Nanobody mutations against the ATP synthase epsilon subunit

This site on the epsilon subunit of bacterial F0F1 ATP synthase poses a mixed chemical problem. Its strands and loops present hydrophobic side chains, acidic and polar groups, and exposed backbone, so a binder must cover greasy surface while supplying partners for the polar atoms it buries.

Target sequence: MSDFFDLTIYSPEDIIFNNQAVELNATNSVGDFGILPGHTFFSSNIISCNLTFKSKEGTLKKYKVGPGLISVKSDKVIVVLETAENINI

Starting nanobody: EVQLVESGGGLVEAGGSLRLSCVASGLTSRIFLMAWFRQVPGQEREFVSHILWSTGSTYYADSVKGRFTISRDNAKNAMYLQMNELKPDDTAVYYCAARTGPGVYSTSPGFYDFWGQGTQVTVSS

Backbone model:
């Protein structure tokens, strides 16, 4: 069914990403975690870390982020970050 | 539900290698993720590596990257950890862990539903 999830990433200044993705990785206070498509429910804090995600086209994106929150409801993933800086490569 | 049994631990000289095995039984068709953790007495369990059961995708802690290799054999319901270039700091009890809920994975011990009893790895200098 779900080869992708819908990913929206907000910063105070902009919508950094709003499209489908196949994977997201970040860090919370107890360790690293990752999101895959799979109709699940998950909520967590995000600490300052390198956040990465891969679009449905396979493009890897990397950001140095400050604290935030992530909410996963079924195949919809919303990330809200206090700061985010693109650090491609 | 799911039972996990580790084997392959032992005493090895620094620079040597060991291969750990974890065999799963019970409701194994529900396994989404399997992992290795390790623990030194008096410390919290430390993430070592995990593998997504359906895809074979792997992830490693920085401290073991390049030296340890996680793998699986779906036909045997088994996971392996090949540990090369072992160091005294790798001395610990190694635990096999599994999670059955899809869609999210984590390096946190609290994210895993089932645990083995552990196997001791001791690396002498």
């Amino acid at each position: 069914m779900s080869d992708f999830f819908d990913l929206t990433i907000y910063s105070p200044e902009d919508i950094i990403f709003n499209n489908q993705a196949v994977e997201l990785n970040a860090t919370n206070s107890v360790g690293d975690f990752g999101i895959l498509p799979g109709h699940t429910f998950f909520s967590s804090n995000i600490i300052s870390c390198n956040l990465t995600f891969k679009s449905k086209e396979g493009t890897l994106k990397k950001y140095k982020v400050g604290p935030g929150l992530i909410s996963v409801k079924s195949d919809k993933v919303i990330v809200v970050l206090e700061t985010a800086e693109n650090i491609n490569i | 539900e799911v039972q996990l049994v580790e084997s392959g631990g032992g005493l090895v000289e620094a620079g040597g290698s060991l291969r750990l095995s974890c065999v799963a039984s019970g409701l194994t068709s529900r396994i989404f993720l399997m992992a290795w953790f390790r623990q030194v007495p008096g410390q919290e369990r430390e993430f070592v590596s995990h593998i997504l059961w359906s895809t074979g995708s792997t992830y490693y802690a920085d401290s073991v990257k390049g030296r340890f290799t996680i793998s699986r054999d779906n036909a045997k319901n088994a996971m392996y950890l090949q540990m090369n270039e072992l160091k005294p700091d790798d001395t610990a009890v190694y635990y096999c862990a599994a999670r059955t809920g899809p869609g999210v994975y984590s390096t946190s011990p609290g994210f895993y539903d089932f645990w083995g009893q552990g196997t001791q790895v001791t690396v002498s200098s």

The structures and binding changes described here are all computed, and none is measured. Numbering is sequential along each chain, without an antibody scheme. The starting binder lays CDR3 along the target between D32 and F42, with additional contacts from CDR2. Each mutant is compared with the parent, the best design so far.

1. Would S108M in CDR3 help or hurt the interaction with the target? Result: It is predicted to hurt. The parent's serine only grazes target V30. The methionine mutant has no reliable modelled placement, so its contacts cannot explain the loss.

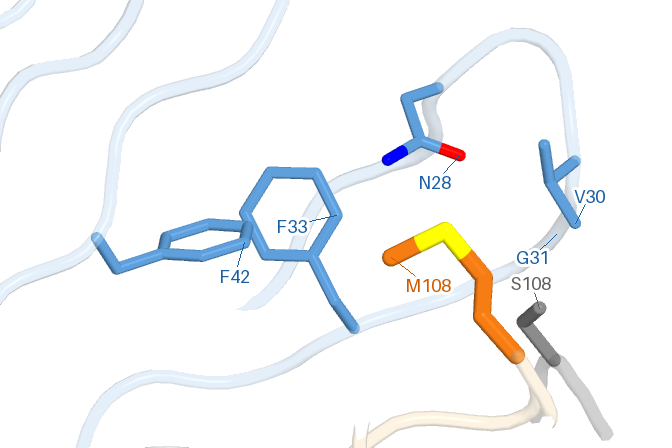
S108M beside target N28, V30, G31, F33 and F42, with the old side chain gray, the new one orange and target residues blue. The close-ups each come from a single predicted structure, whose polar contacts are dashed; some don't hold up in repeat predictions, and the text doesn't count them.

2. Does Y105K in CDR3 make this nanobody a weaker binder? Result: Yes, predicted binding is weaker. Tyrosine hydrogen-bonds to target E23 and N25, pairs with the G34 backbone and rests against G34 and L36. The mutant cannot be placed with confidence. Lysine might complement the acidic E23, but probably cannot replace the ring's shape and packing.

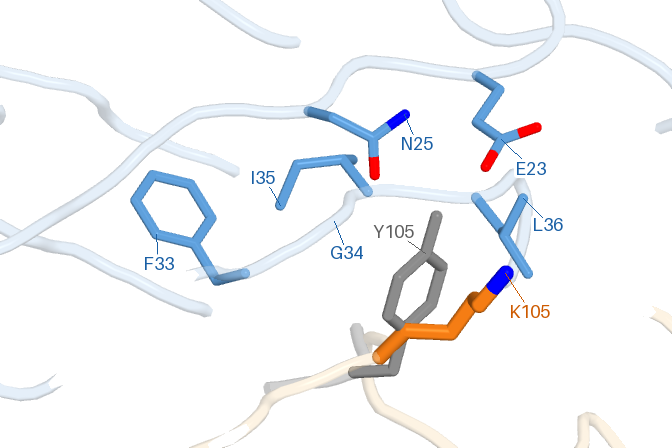
Y105K laid onto the parent's pose, near target E23, N25, G34 and L36.

3. Does G103H in CDR3 hurt or help binding? Result: It hurts predicted binding. Glycine makes a backbone-to-backbone hydrogen bond with target L36. The mutant's position is uncertain, though a ring may be hard to accommodate where the two main chains approach so closely.

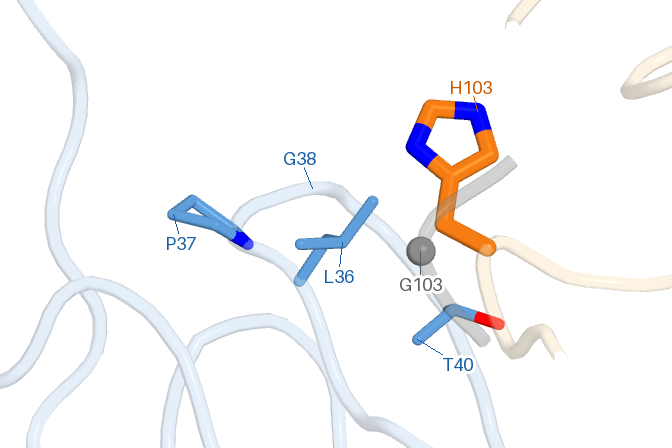
G103H with target L36, P37, G38 and T40.

4. Would you expect S108V to help this binder engage the target? Result: No, it is expected to hinder engagement. Valine looks like a natural partner for target V30, which serine just brushes, yet no dependable complex emerges. Together with methionine, this suggests that hydrophobicity alone is insufficient here.

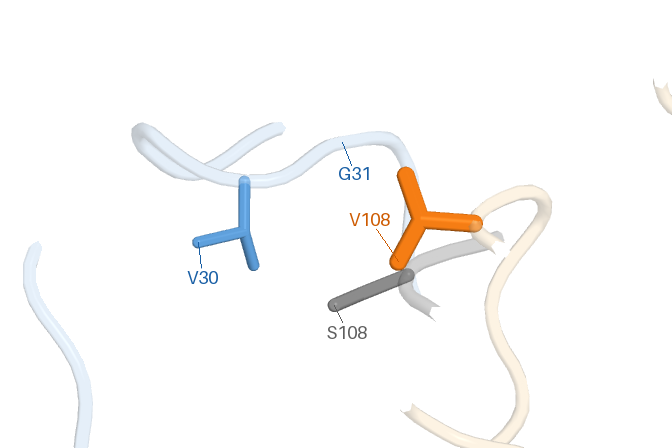
S108V next to target V30 and G31.

5. Would V104S in CDR3 help or hurt the interaction? Result: Hurt, according to the prediction. Valine sits against target I35 and F42, both hydrophobic. The mutant's binding geometry is unresolved, but a small, polar serine would presumably cover this patch poorly.

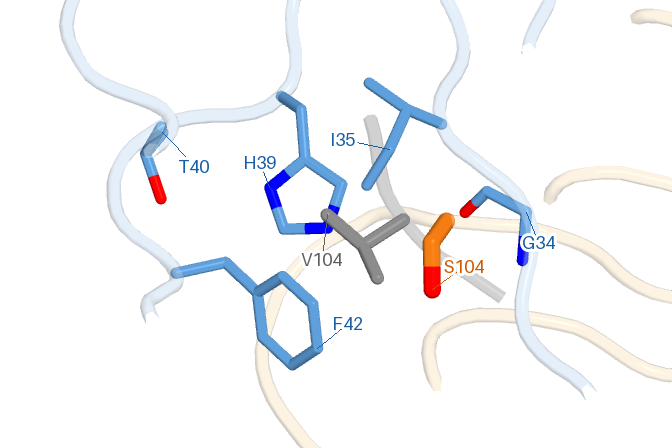
V104S among target G34, I35, T40 and F42.

6. Does G101I in CDR3 weaken binding? Result: No, predicted binding is stronger, and this mutant becomes the parent. Glycine has no consistent target contact, while isoleucine lightly brushes target T40. So little contact hardly explains the gain; the branched residue may instead restrict the loop's flexibility.

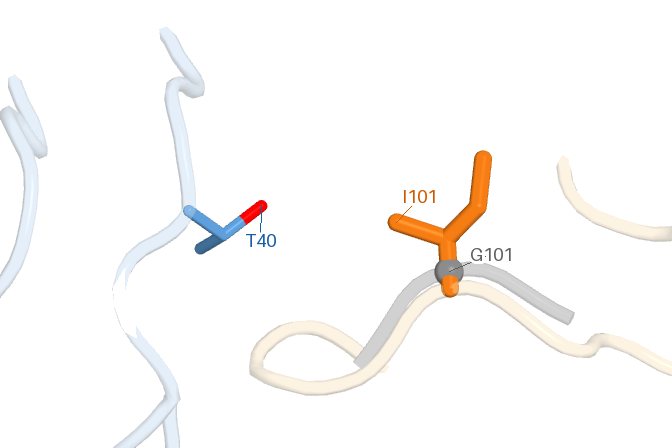
G101I near target T40.

7. Does G103N hurt or help binding? Result: It is predicted to hurt. Asparagine keeps the backbone bond to target L36 and adds packing against L36, G38 and T40. The added contacts do not account for a loss, which hints that glycine's small size or backbone freedom matters more.

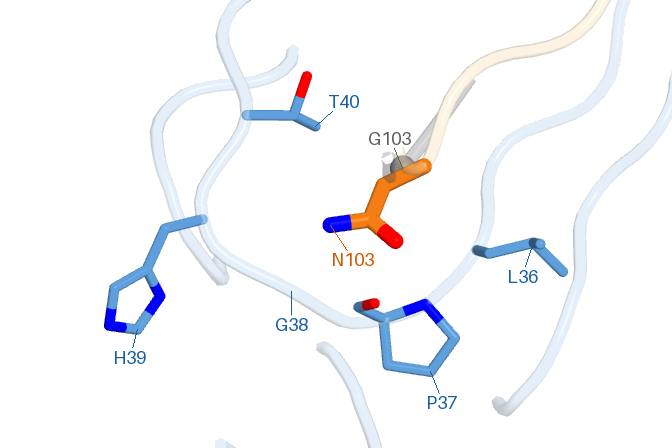
G103N alongside target L36, G38 and T40.

8. Would you expect S108W to help the binder engage? Result: Yes, it is predicted to help, and it joins G101I in the parent. Both serine and tryptophan lie against target V30, and neighbouring binder T107 gains packing against target D32. A broad, flat ring may offer a fit that methionine and valine lack, although those were tried before G101I was present.

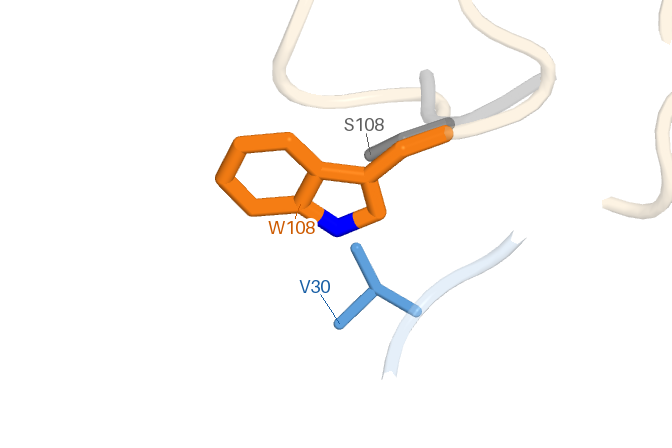
S108W beside target V30.

9. Would T107R in CDR3 help or hurt the interaction? Result: Hurt, with a large predicted loss. Threonine nestles against target D32 and hydrogen-bonds to its backbone, partly through its own main chain. Arginine yields no trustworthy bound arrangement. Despite its attractive charge, the long side chain probably disrupts this close fit.

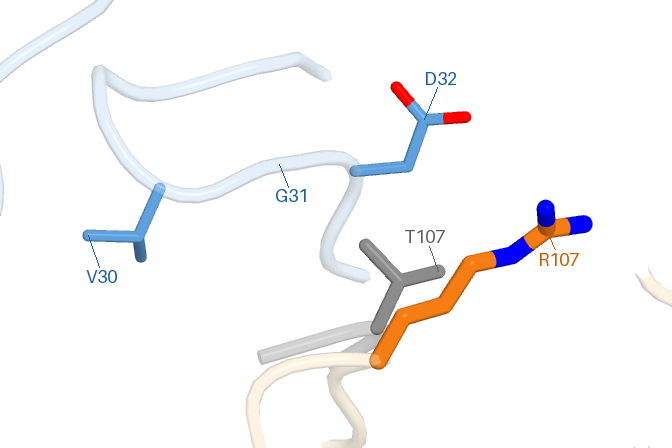
T107R with target V30, G31 and D32.

10. Does G103Y make this a weaker binder? Result: Yes, modelled binding is weaker. The backbone bond to target L36 survives, and the ring meets P37, G38 and T40. As with asparagine, the extra packing seems not to repay the cost of replacing glycine.

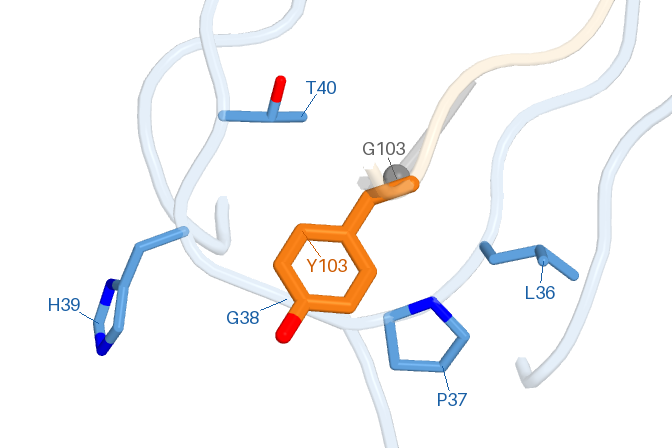
G103Y near target L36, P37, G38 and T40.

11. Does Y59N in CDR2 hurt or help binding? Result: Neither; predicted binding is about the same, and the parent stays. Tyrosine hydrogen-bonds to target D32, whereas asparagine finds no lasting contact. Binder T107 also loses its packing against that aspartate. These interactions appear to contribute little overall.

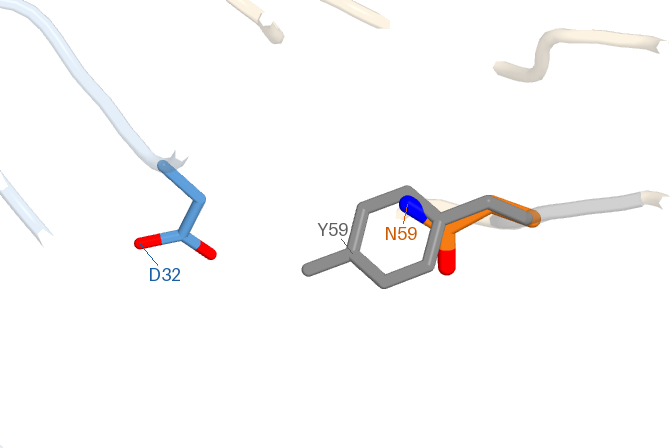
Y59N with target D32.

12. Would you expect V104Y to help the binder engage? Result: No, computed engagement seems unaffected, so valine is retained. Tyrosine covers target I35 and F42 as valine does, while binder S106 loses its bond to the target D32 backbone and its contact with F33. Given the serine result, position 104 seems to need nonpolar surface more than a particular size.

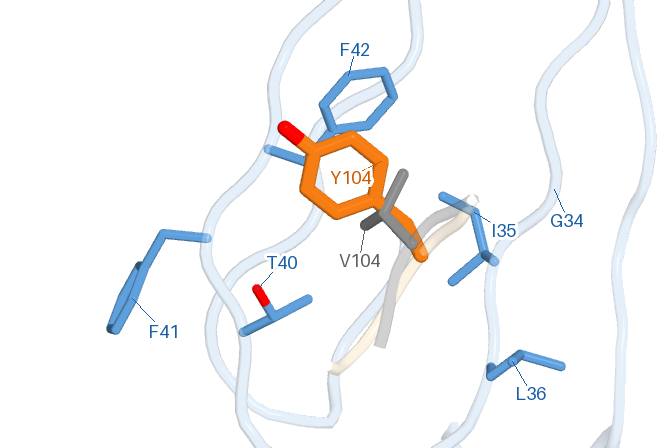
V104Y among target I35, L36, T40 and F42.

13. Would G103D help or hurt the interaction? Result: It is expected to hurt. Aspartate preserves the backbone bond to target L36, contacts G38, and adds hydrogen bonds to T40 and the H39 backbone. Stripping water from a charge may be costly, but the losses with neutral replacements point again to a need for glycine itself.

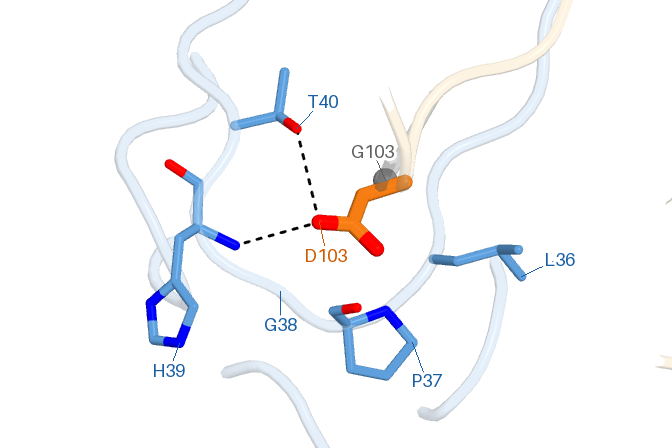
G103D beside target L36, G38, H39 and T40.

14. Does S106A in CDR3 weaken binding? Result: No, it strengthens predicted binding and is carried forward with G101I+S108W. Alanine gives up serine's hydrogen bond to the target D32 backbone but stays against F33. Meanwhile, binder W108 gains contacts with target N28, G31 and F33. Removing the hydroxyl plausibly lets the tryptophan settle more fully onto the surface.

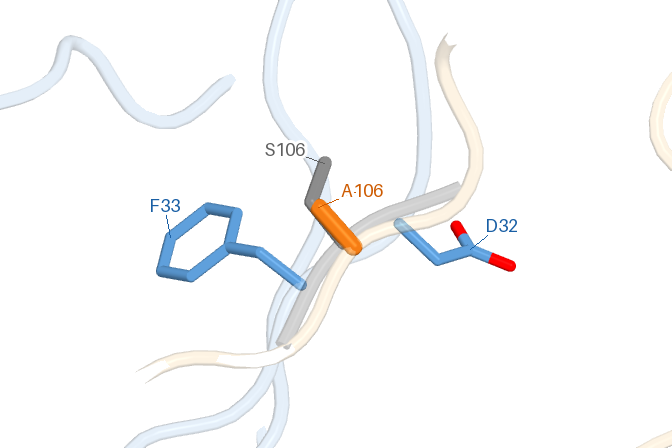
S106A next to target D32 and F33.

15. Does Y59K hurt or help binding? Result: Neither, by prediction, and tyrosine stays. In the current parent, Y59 no longer holds a steady target contact. Lysine reaches target D32 and forms a salt bridge, while binder Y105 loses contact with target F33. The changes may offset each other, or the charge pair may be worth little in competition with water.

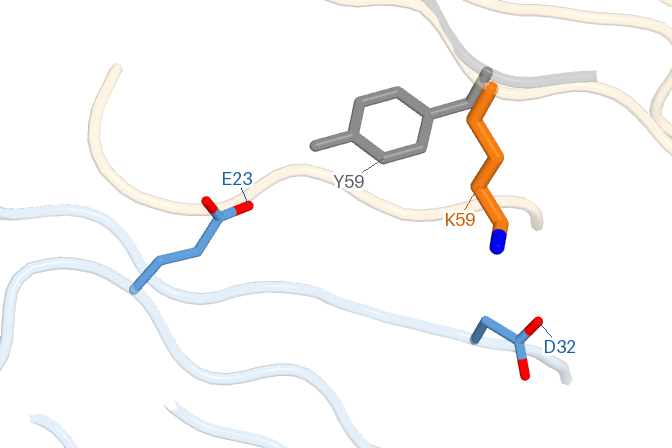
Y59K with target E23 and D32.

16. Would you expect Y105F to help the binder engage? Result: No, it is predicted to hinder engagement. Phenylalanine retains the backbone bond to target G34 and the packing against G34 and L36. It loses the hydrogen bonds to E23 and N25, along with packing against E23 and F33. Since only the hydroxyl is removed, that group probably both binds the polar pair and positions the ring.

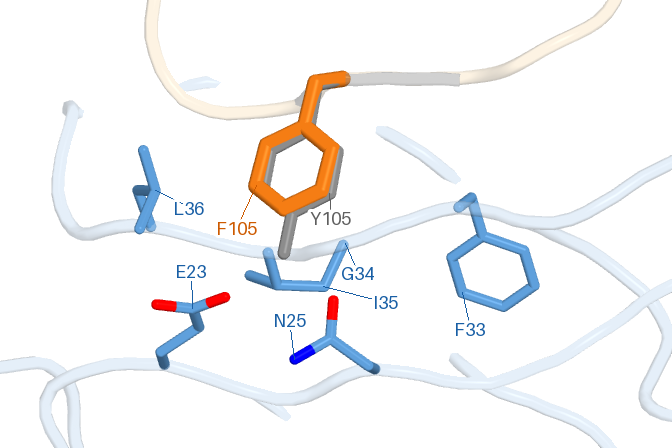
Y105F among target E23, N25, F33, G34 and L36.

17. Would L52Y in CDR2 help or hurt the interaction? Result: Hurt, and the computed loss is large. Leucine makes a hydrophobic contact with target L36. No convincing placement is found for the mutant; the longer, rigid tyrosine may simply not fit this space.

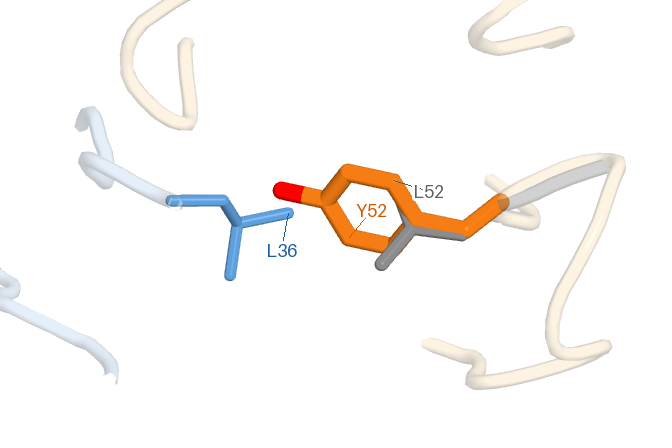
L52Y laid onto the parent's pose, beside target L36.

18. Does G103S make this a weaker binder? Result: Yes, predicted binding is weaker. Serine maintains the backbone bond to target L36, adds one to the P37 backbone and touches G38 and T40. However, binder Y105 loses packing against target E23 and F33, suggesting that even a small side chain here disturbs the loop.

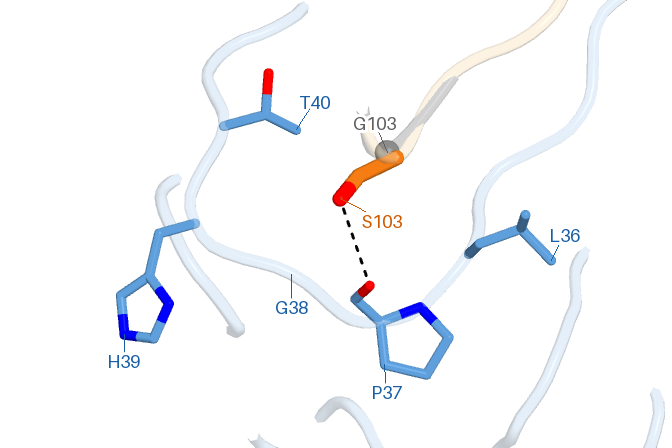
G103S alongside target L36, P37, G38 and T40.

19. Does W108S hurt or help binding? Result: It greatly hurts predicted binding, so tryptophan stays. The ring spans target N28, V30, G31, F33 and F42, whereas serine reaches only V30. This reversion supports the inference that the broad aromatic contact is a major part of the interface.

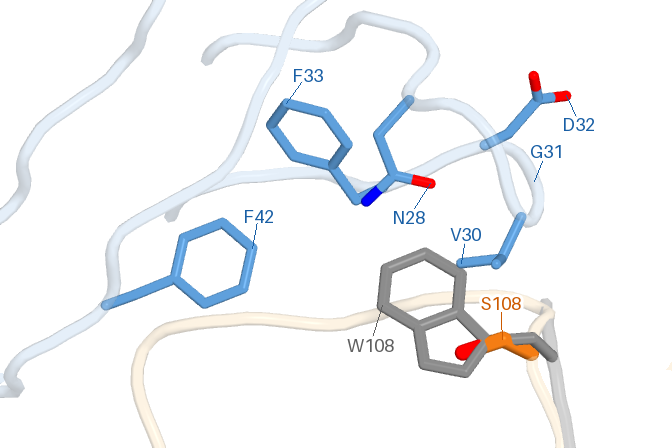
W108S with target N28, V30, G31, F33 and F42.

The best design overall is G101I+S106A+S108W. It is predicted to bind far better than the starting nanobody, and its interface is modelled with confidence.

Final sequence: EVQLVESGGGLVEAGGSLRLSCVASGLTSRIFLMAWFRQVPGQEREFVSHILWSTGSTYYADSVKGRFTISRDNAKNAMYLQMNELKPDDTAVYYCAARTIPGVYATWPGFYDFWGQGTQVTVSS

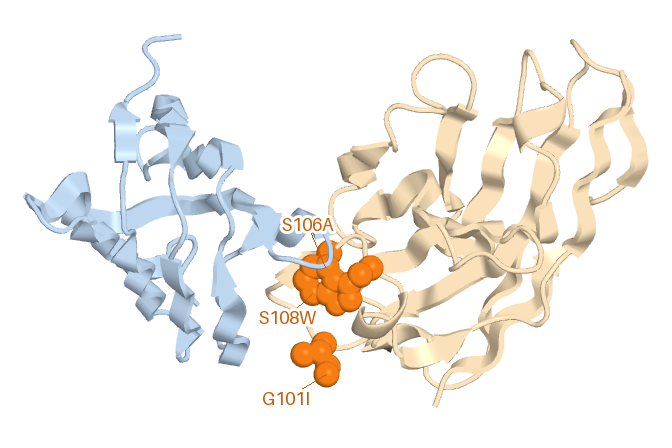
The whole final complex, with the target pale blue, the binder pale orange and the side chains that differ from the start as orange spheres.

The predictions favor a binder whose CDR3 backbone pairs with the target's, through binder G103, Y105 and T107 opposite target L36, G34 and D32. Position 103 is best left as glycine, since every replacement tried fares worse, even those that add contacts. Position 105 calls for tyrosine, with its hydroxyl serving target E23 and N25, and position 107 favors compact threonine over arginine.

Around this pairing, the predictions favor well-fitted nonpolar side chains: tryptophan at 108 across the target patch around V30 and F33, alanine at 106, valine or tyrosine at 104 against target I35 and F42, and leucine at 52 against target L36. Isoleucine at 101 helps for less certain reasons, while position 59 tolerates the changes tried and gains nothing evident from a salt bridge. The choices to avoid are a bulky ring at 52, a small polar residue at 104, serine, valine or methionine at 108, and positive charges at 105 or 107, however inviting the nearby target acids look.